# Fitting a helical minibinder to a PadR-family regulator

A protein surface rich in charged side chains is already well served by water, so a binder must compensate for the solvation it displaces. That is the problem posed by this site on the transcription regulator PadR N-terminal domain-containing protein, where acidic, basic and nonpolar groups lie close together on helices and loops. All structures and binding outcomes described here come from computation, not experiment.

Target sequence: MTEAGPLHDLTAFQRDLLVVTAKNDGAKGLRLKAELEDLYGEEVNHGRLYPNLDTLVQKGLISKSERDKRTNEYRVTARGRRELSHHIRWLIAADDEVEA

Starting minibinder, 94 residues: MSLEELEERVVEKFEAALEEGEGDPHRLRLAMLDALQDLYDENPDDEETARTMIRVLRERFGERLLRSMGEVVESAGLEEEFLAVYARVYAEAQ

Predicted complex (target, then binder):
Amino acid sequence: MTEAGPLHDLTAFQRDLLVVTAKNDGAKGLRLKAELEDLYGEEVNHGRLYPNLDTLVQKGLISKSERDKRTNEYRVTARGRRELSHHIRWLIAADDEVEA
Amino acid sequence: MSLEELEERVVEKFEAALEEGEGDPHRLRLAMLDALQDLYDENPDDEETARTMIRVLRERFGERLLRSMGEVVESAGLEEEFLAVYARVYAEAQ
Repeated sequence: MTEAGPLHDLTAFQRDLLVVTAKNDGAKGLRLKAELEDLYGEEVNHGRLYPNLDTLVQKGLISKSERDKRTNEYRVTARGRRELSHHIRWLIAADDEVEA
Repeated sequence: MSLEELEERVVEKFEAALEEGEGDPHRLRLAMLDALQDLYDENPDDEETARTMIRVLRERFGERLLRSMGEVVESAGLEEEFLAVYARVYAEAQ
């Protein structure tokens, strides 16, 4: 448990956002927002979305690529993919305890 | 970018969006948001971009898709200035 890496520090929202970003590599913020809203069945406003994207960037799990434009693209970093894969394997181990 | 280039980009983006979202209203909504953001990134004149998108959607894609785009913009939240510009131009074009 203490060795779960940086994903243990994430809120549920931040973990969901990391997963959504991984499924939409290179997506812009409004697309990630819409994906989360579909997942939750409720609105996700700017004030929740963008600070949490910035937290994931600060933790090195995603990167924010700048173009000479006003909107950013978000990608999962190599570290982010490794930590996500580690978390997925941990979940799969738990799944062996829960009949599918 | 020239007006002709912008028109071509709008057509390209929304044709791609329709392909991505074929048969799935949720994926179509996402693809239209992508198209919107790309077009605003490609052309710095937000008002011209909005007017061109609305005209092309009406003329080449039909009123149903144009109306859907209006709904997508409103649901995405008008905190972003370029979305507010689109919504204003759209309302004026009704």

Each variant is made from the best design so far, called the baseline, and compared with it. Substitutions always refer to the binder. The first baseline is the starting design, which cannot be placed reliably on the target.

## Helix 2 and the target's charged surface

The predicted affinity of the Y40F variant comes out ahead of the baseline. The binder now takes up a defined position, with the backbone of F40, in helix 2, hydrogen bonding to target R70. The substitution removes only a hydroxyl group, and a backbone bond does not explain why that helps. Possibly the hydroxyl is awkward to accommodate in this arrangement. Y40F is carried forward.

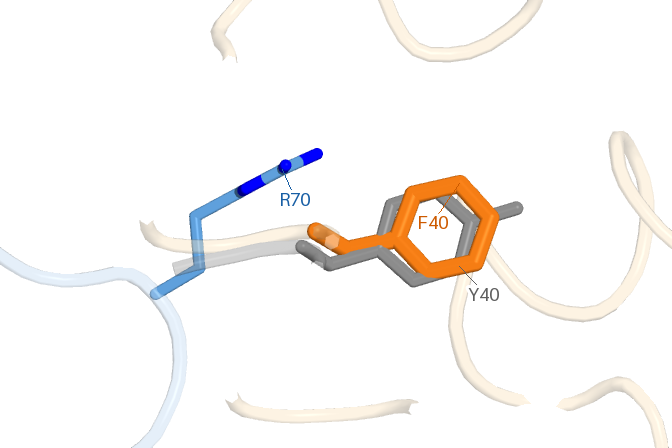
Y40F beside target R70, with the old side chain in gray, the new one in orange and the target in blue. The close-ups each come from a single predicted structure, whose polar contacts are dashed; only those that persist from model to model count as bonds in the text.

With R29H/Q37Y, the modelled binder is likely far looser than the baseline, and its placement becomes uncertain. In the baseline, binder R29 forms a salt bridge with target D38, while binder Q37 lies against target K28, L30 and T71 and hydrogen bonds to the L30 backbone. Histidine is shorter than arginine and mostly neutral, and tyrosine may be too bulky for the space glutamine fills. Either could be responsible, and neither is kept.

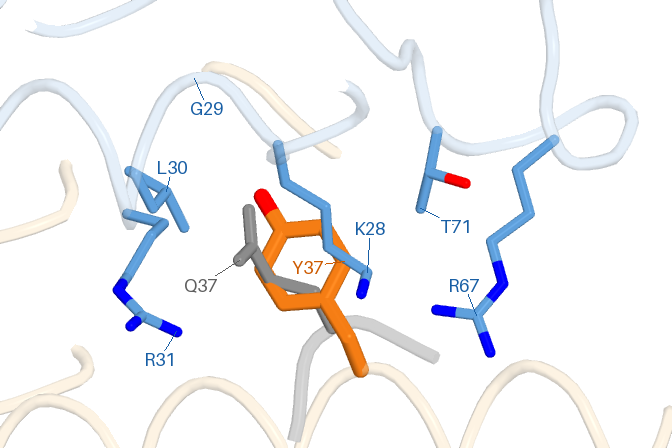
Q37Y among target K28, G29, L30, R31, R67 and T71.

The H26Y/D41T variant's computed affinity probably sinks far below the baseline. No dependable complex remains. Before the change, binder H26 hydrogen bonds to target E35 and D38. At the other end of helix 2, binder D41 pairs with target K28 and hydrogen bonds to target T71 and the R70 backbone. Threonine lacks the charge and tyrosine needs more room than histidine, so both ends of the helix may be disturbed at once.

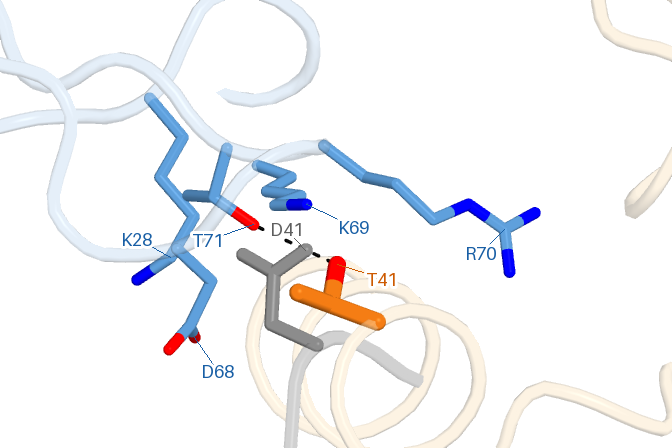
D41T near target K28 and the loop from D68 to T71.

What A31G/Q37E does, in the prediction, is boost binding. Binder position 31 only grazes target R31, whether as alanine or glycine. Binder E37 preserves the glutamine's packing and its bond to the target L30 backbone, while binder H26 loses its hydrogen bond to target D38. These contacts offer no clear reason for a gain. A negative charge near target K28 is a plausible one, although the substitutions are not tested separately. Both join the baseline.

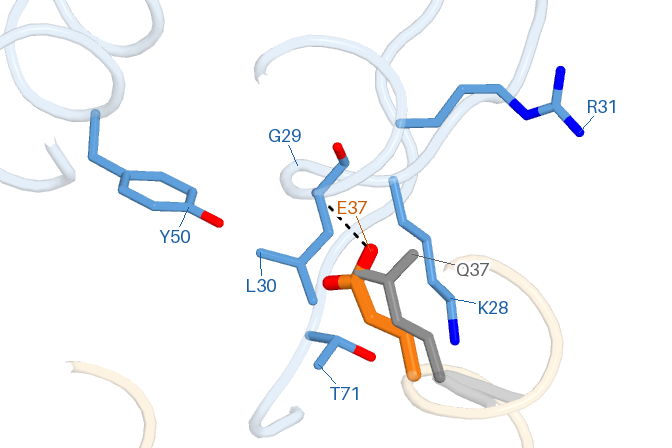
Q37E with target K28, G29, L30, R31, Y50 and T71.

## Helix 5 and the surface around target L30

Following D38E/L83H, the binder is expected to hold the target much more weakly, and it has no well-defined bound position. Binder D38 ordinarily forms a salt bridge with target K28, and binder L83, in helix 5, brushes target L30. Glutamate keeps the charge but extends it by a methylene group, while histidine brings a polar ring toward a nonpolar neighbor. The cost could lie in either change, and the pair is dropped.

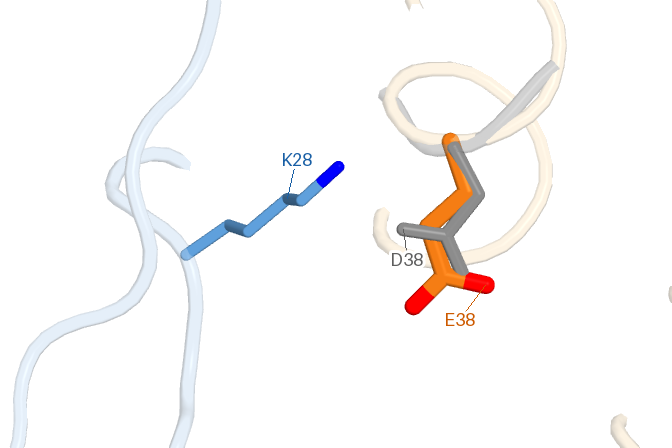
D38E beside target K28, with the variant laid onto the earlier design's pose.

Set against the baseline, the computed affinity of L83V/A91R comes out ahead. Binder V83 meets target L30 as lightly as leucine does, and position 91, also in helix 5, has no lasting target contact before or after. The new contacts lie elsewhere: binder R29 settles against target A34, and the backbone of binder S75 hydrogen bonds to target K33. This suggests an indirect adjustment in how the binder sits. Both substitutions are retained.

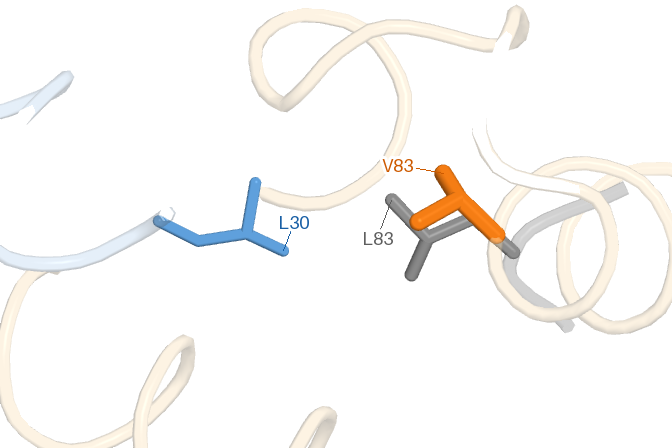
L83V next to target L30.

## Helices 1 and 2, from target R31 to R70

For E20D/F40W, the prediction is a binder likely much looser than the baseline. In helix 1, binder E20 forms a salt bridge with target R31, which the shorter aspartate apparently cannot reach. W40 keeps the backbone bond to target R70 and adds packing against R70 and T71, and binder D41 and L78 also gain contacts. However, binder H26 loses its bond to target E35, and binder R29 parts from target A34 and E37. New contact in one region need not repay losses in another, and the baseline stands.

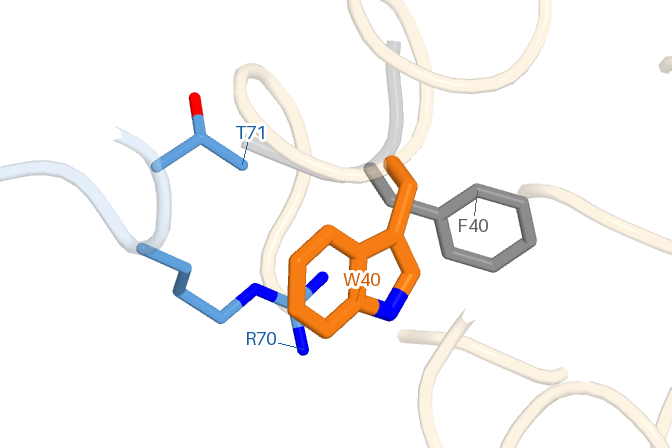
F40W with target R70 and T71.

The modelled affinity of R27T/F40I probably falls far below the baseline, and the complex is no longer reliably defined. Binder R27 sits near the like charge of target R31 but also forms a salt bridge with target E35. Threonine would remove the attraction along with the repulsion. At position 40, isoleucine replaces an aromatic ring with a β-branched side chain. Both new residues branch close to the backbone, which may suit helix 2 poorly.

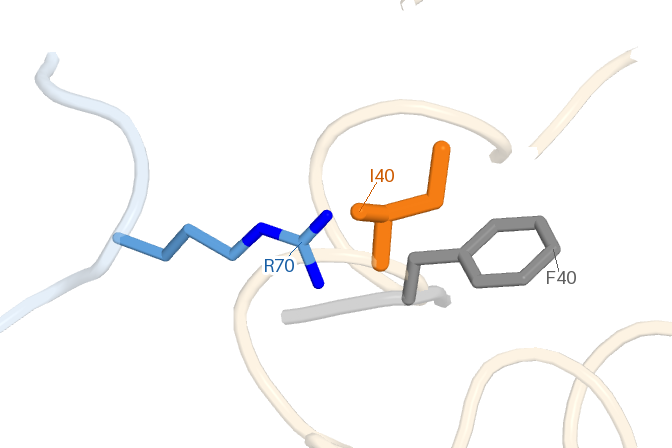
F40I beside target R70.

The predicted effect of H26K/R29I is to reduce binding sharply, leaving no trustworthy bound arrangement. In the baseline, binder H26 hydrogen bonds to target E35 and rests on target D38, while binder R29 contacts target A34 and pairs with target E37. Lysine might seem suited to this acidic patch, but it lacks histidine's shape, and isoleucine cannot form a salt bridge. The patch may require particular geometry as well as positive charge.

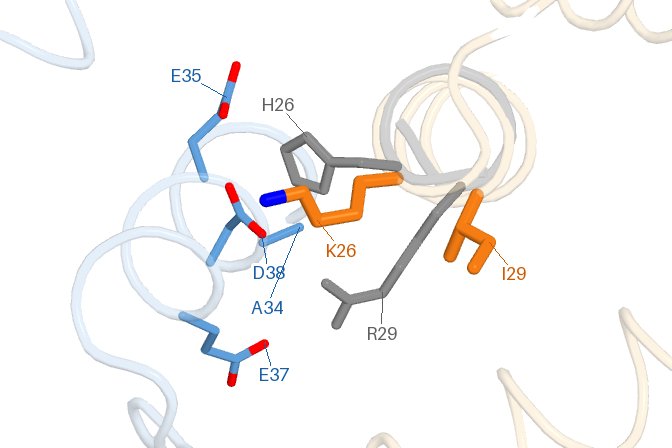
H26K/R29I with target A34, E35, E37 and D38, the variant laid onto the earlier design's pose.

## Helix 2 and the loop facing target H46

Following D41Q/E80W, computed binding is far weaker. Binder Q41 touches target D68 and hydrogen bonds to T71, but gives up the aspartate's salt bridge with K28, packing against K69 and bond to the R70 backbone. In the binder's loop, E80 hydrogen bonds to and rests on target H46, whereas W80 spreads across target G29, L30, H46 and Y50. Binder R29, S75 and F82 also lose contacts. The missing aspartate is a reasonable suspect, but the tryptophan's own effect remains unknown. Neither is kept.

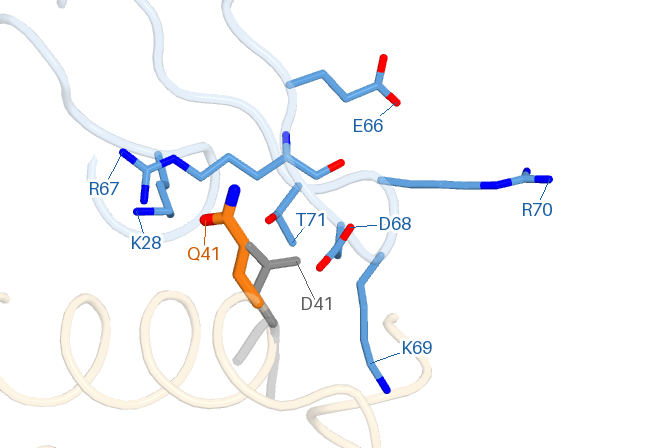
D41Q with target K28 and the stretch from E66 to T71.

The predicted affinity of L36I comes out behind the baseline. Binder L36, in helix 2, makes glancing contact with target L30, and isoleucine has no persistent contact at all. Binder D41 gains interactions with target T71, evidently without compensating. Since the two side chains are isomers, the cost probably reflects shape, either in local packing or in isoleucine's lower preference for helices.

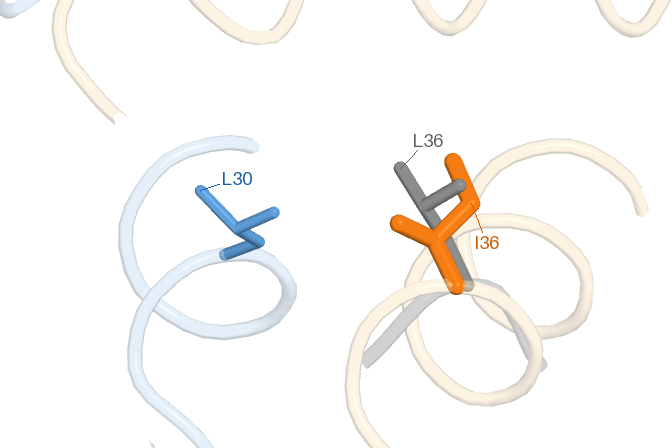
L36I near target L30.

With D41I alone, the modelled binder is likely far looser than the baseline and cannot be positioned with confidence. An isoleucine side chain can neither pair with target K28 nor hydrogen bond to the target R70 backbone. This variant isolates position 41, and it supports the inference that losing aspartate also contributes to the results with threonine and glutamine.

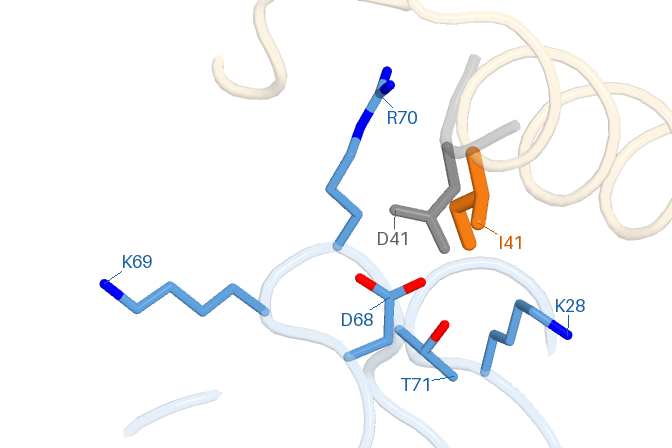
D41I with target K28, D68, K69, R70 and T71.

The E79P variant's computed affinity probably drops far below the baseline. Binder E79 lies against target H46 and hydrogen bonds to its backbone, whereas P79 makes no sustained contact. Binder N43 and L78 find new contacts, but binder R29 leaves target A34 and E37, and binder S75 loses target K33. Proline restricts the backbone, so it may reshape the loop and shift the binder as a whole.

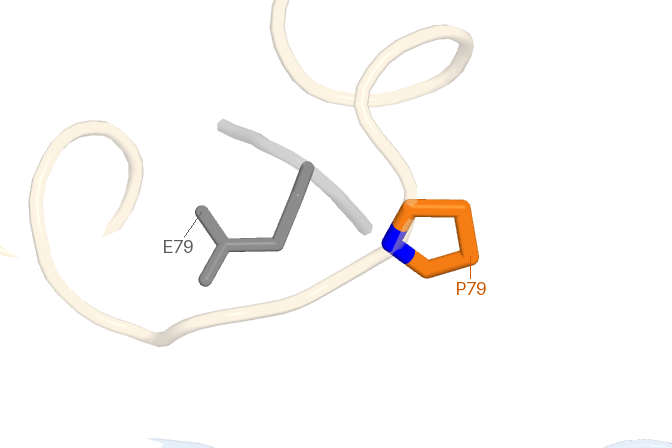
E79P with the old binder laid onto the new pose and no target residue close enough to be drawn.

What L30H is predicted to do is greatly reduce binding. Binder L30, in helix 2, lies against target R31 and E35, and with histidine there no convincing complex emerges. Although arginine and glutamate end in charges, their stems are hydrocarbon. Leucine probably covers those stems in a way that a flat, polar ring cannot.

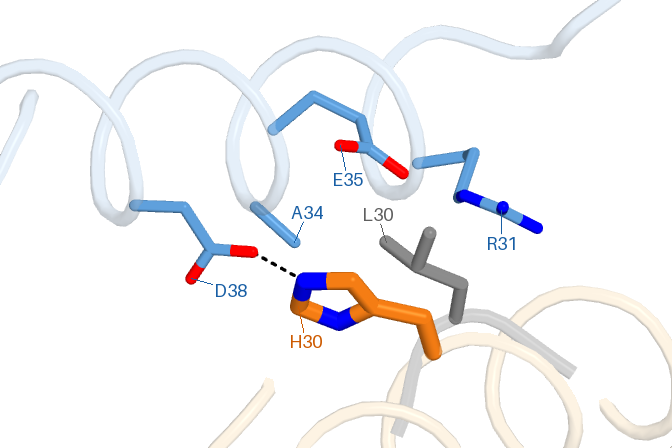
Binder substitution L30H with target R31, A34, E35 and D38.

Following E80K, the binder is expected to bind more strongly. Lysine gives up the glutamate's hydrogen bond to target H46, but keeps the packing there and extends it to target L30 and Y50. Binder E37 gains a hydrogen bond to the target G29 backbone, and the backbone of binder A76 gains one to target H46, although binder F82 leaves target L30. No salt bridge appears at K80, so its long, flexible stem may matter as much as the charge reversal. E80K enters the baseline.

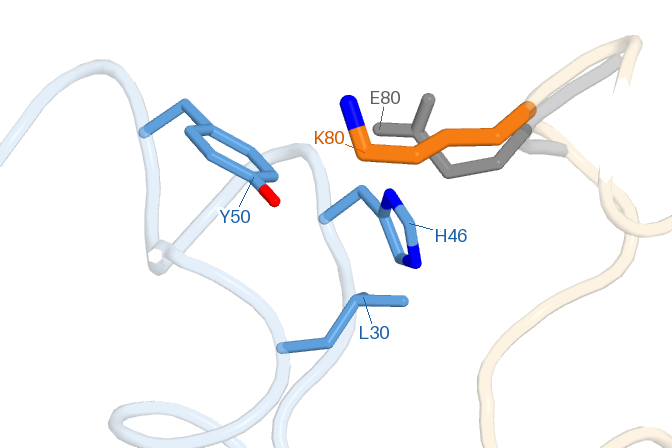
E80K with target L30, H46 and Y50.

## Hydrogen bonds involving the backbone

The modelled affinity of D41S/A76E comes out far behind the baseline, with no reliable placement on the target. Serine can hydrogen bond, but it is shorter than aspartate and offers target K28 no charge, which fits the other results at position 41. Binder A76, in helix 4, bonds to target H46 through its backbone, and glutamate might crowd that approach. Its share of the loss cannot be separated out.

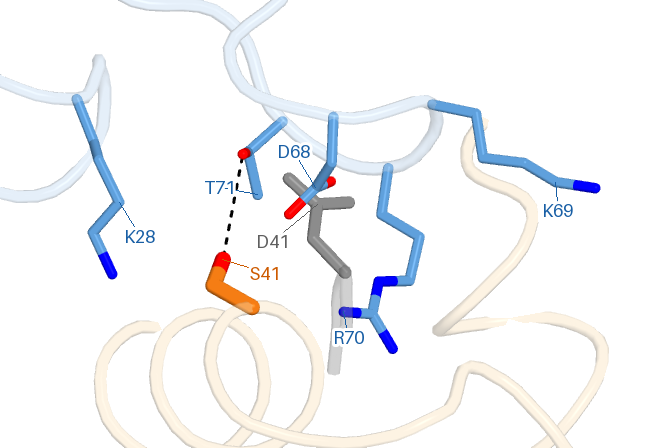
D41S beside target K28 and the loop from D68 to T71.

For E37A, the prediction is a binder likely far looser than the baseline. Binder E37 fits against target K28, L30 and T71 and hydrogen bonds to the backbones of G29 and L30. Alanine retains only the T71 contact. Binder F82 returns to target L30, but binder D41 loses its bond to the target R70 backbone and binder A76 its bond to target H46. The glutamate therefore appears to help seat other parts of the interface, and it stays.

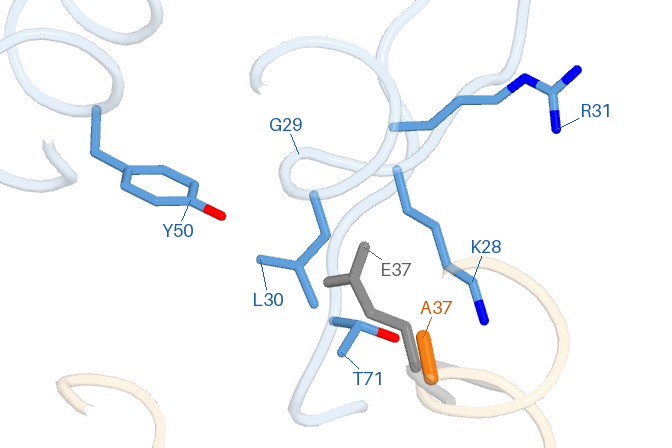
E37A among target K28, G29, L30, R31, Y50 and T71.

## The whole interface

The best design is the baseline reached with E80K. It carries A31G/Q37E/Y40F/E80K/L83V/A91R and is predicted to bind far better than the starting design, with a confidently modelled interface.

Final sequence: MSLEELEERVVEKFEAALEEGEGDPHRLRLGMLDALEDLFDENPDDEETARTMIRVLRERFGERLLRSMGEVVESAGLEKEFVAVYARVYREAQ

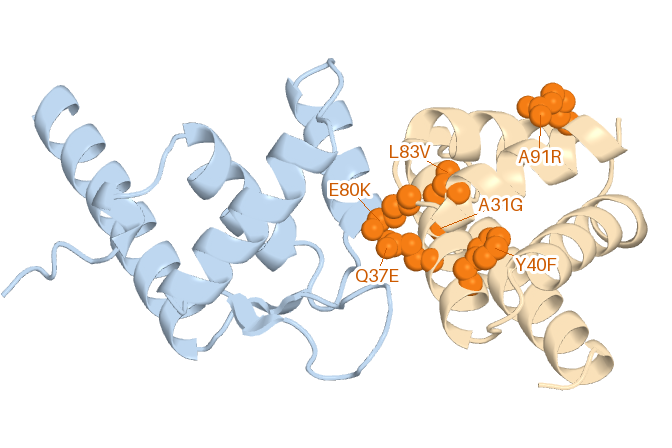
The final complex, with the target in pale blue, the binder in pale orange and side chains that differ from the start as orange spheres.

The predictions favor a binder whose helix 2 presents carboxylates to the target's basic residues and exposed backbone. The clearest cases are glutamate at binder position 37, reaching the backbone of target G29 and L30, and aspartate at 41, linking target K28 to the loop bearing R70 and T71. Every variant that replaces D41 fares far worse. Further salt bridges join binder D38 to target K28, binder E20 and D34 to target R31, and binder D46 to target R70, though none is tested alone.

Toward the target's acidic patch, the favored design keeps binder H26, R27 and R29, on the evidence of paired substitutions only. Leucine is preferred to histidine at binder position 30 and to isoleucine at 36, and phenylalanine to tyrosine at 40. In the binder's loop, the predictions favor E79 against target H46 and a lysine at 80 that reaches across target L30, H46 and Y50.

They disfavor trimming binder position 37 to alanine, neutralizing 41, placing a polar ring at 30 or stiffening 79 with proline. They also give no support to bulk for its own sake: both tryptophan-containing variants add local packing, yet lose polar contacts and are predicted to bind much more weakly.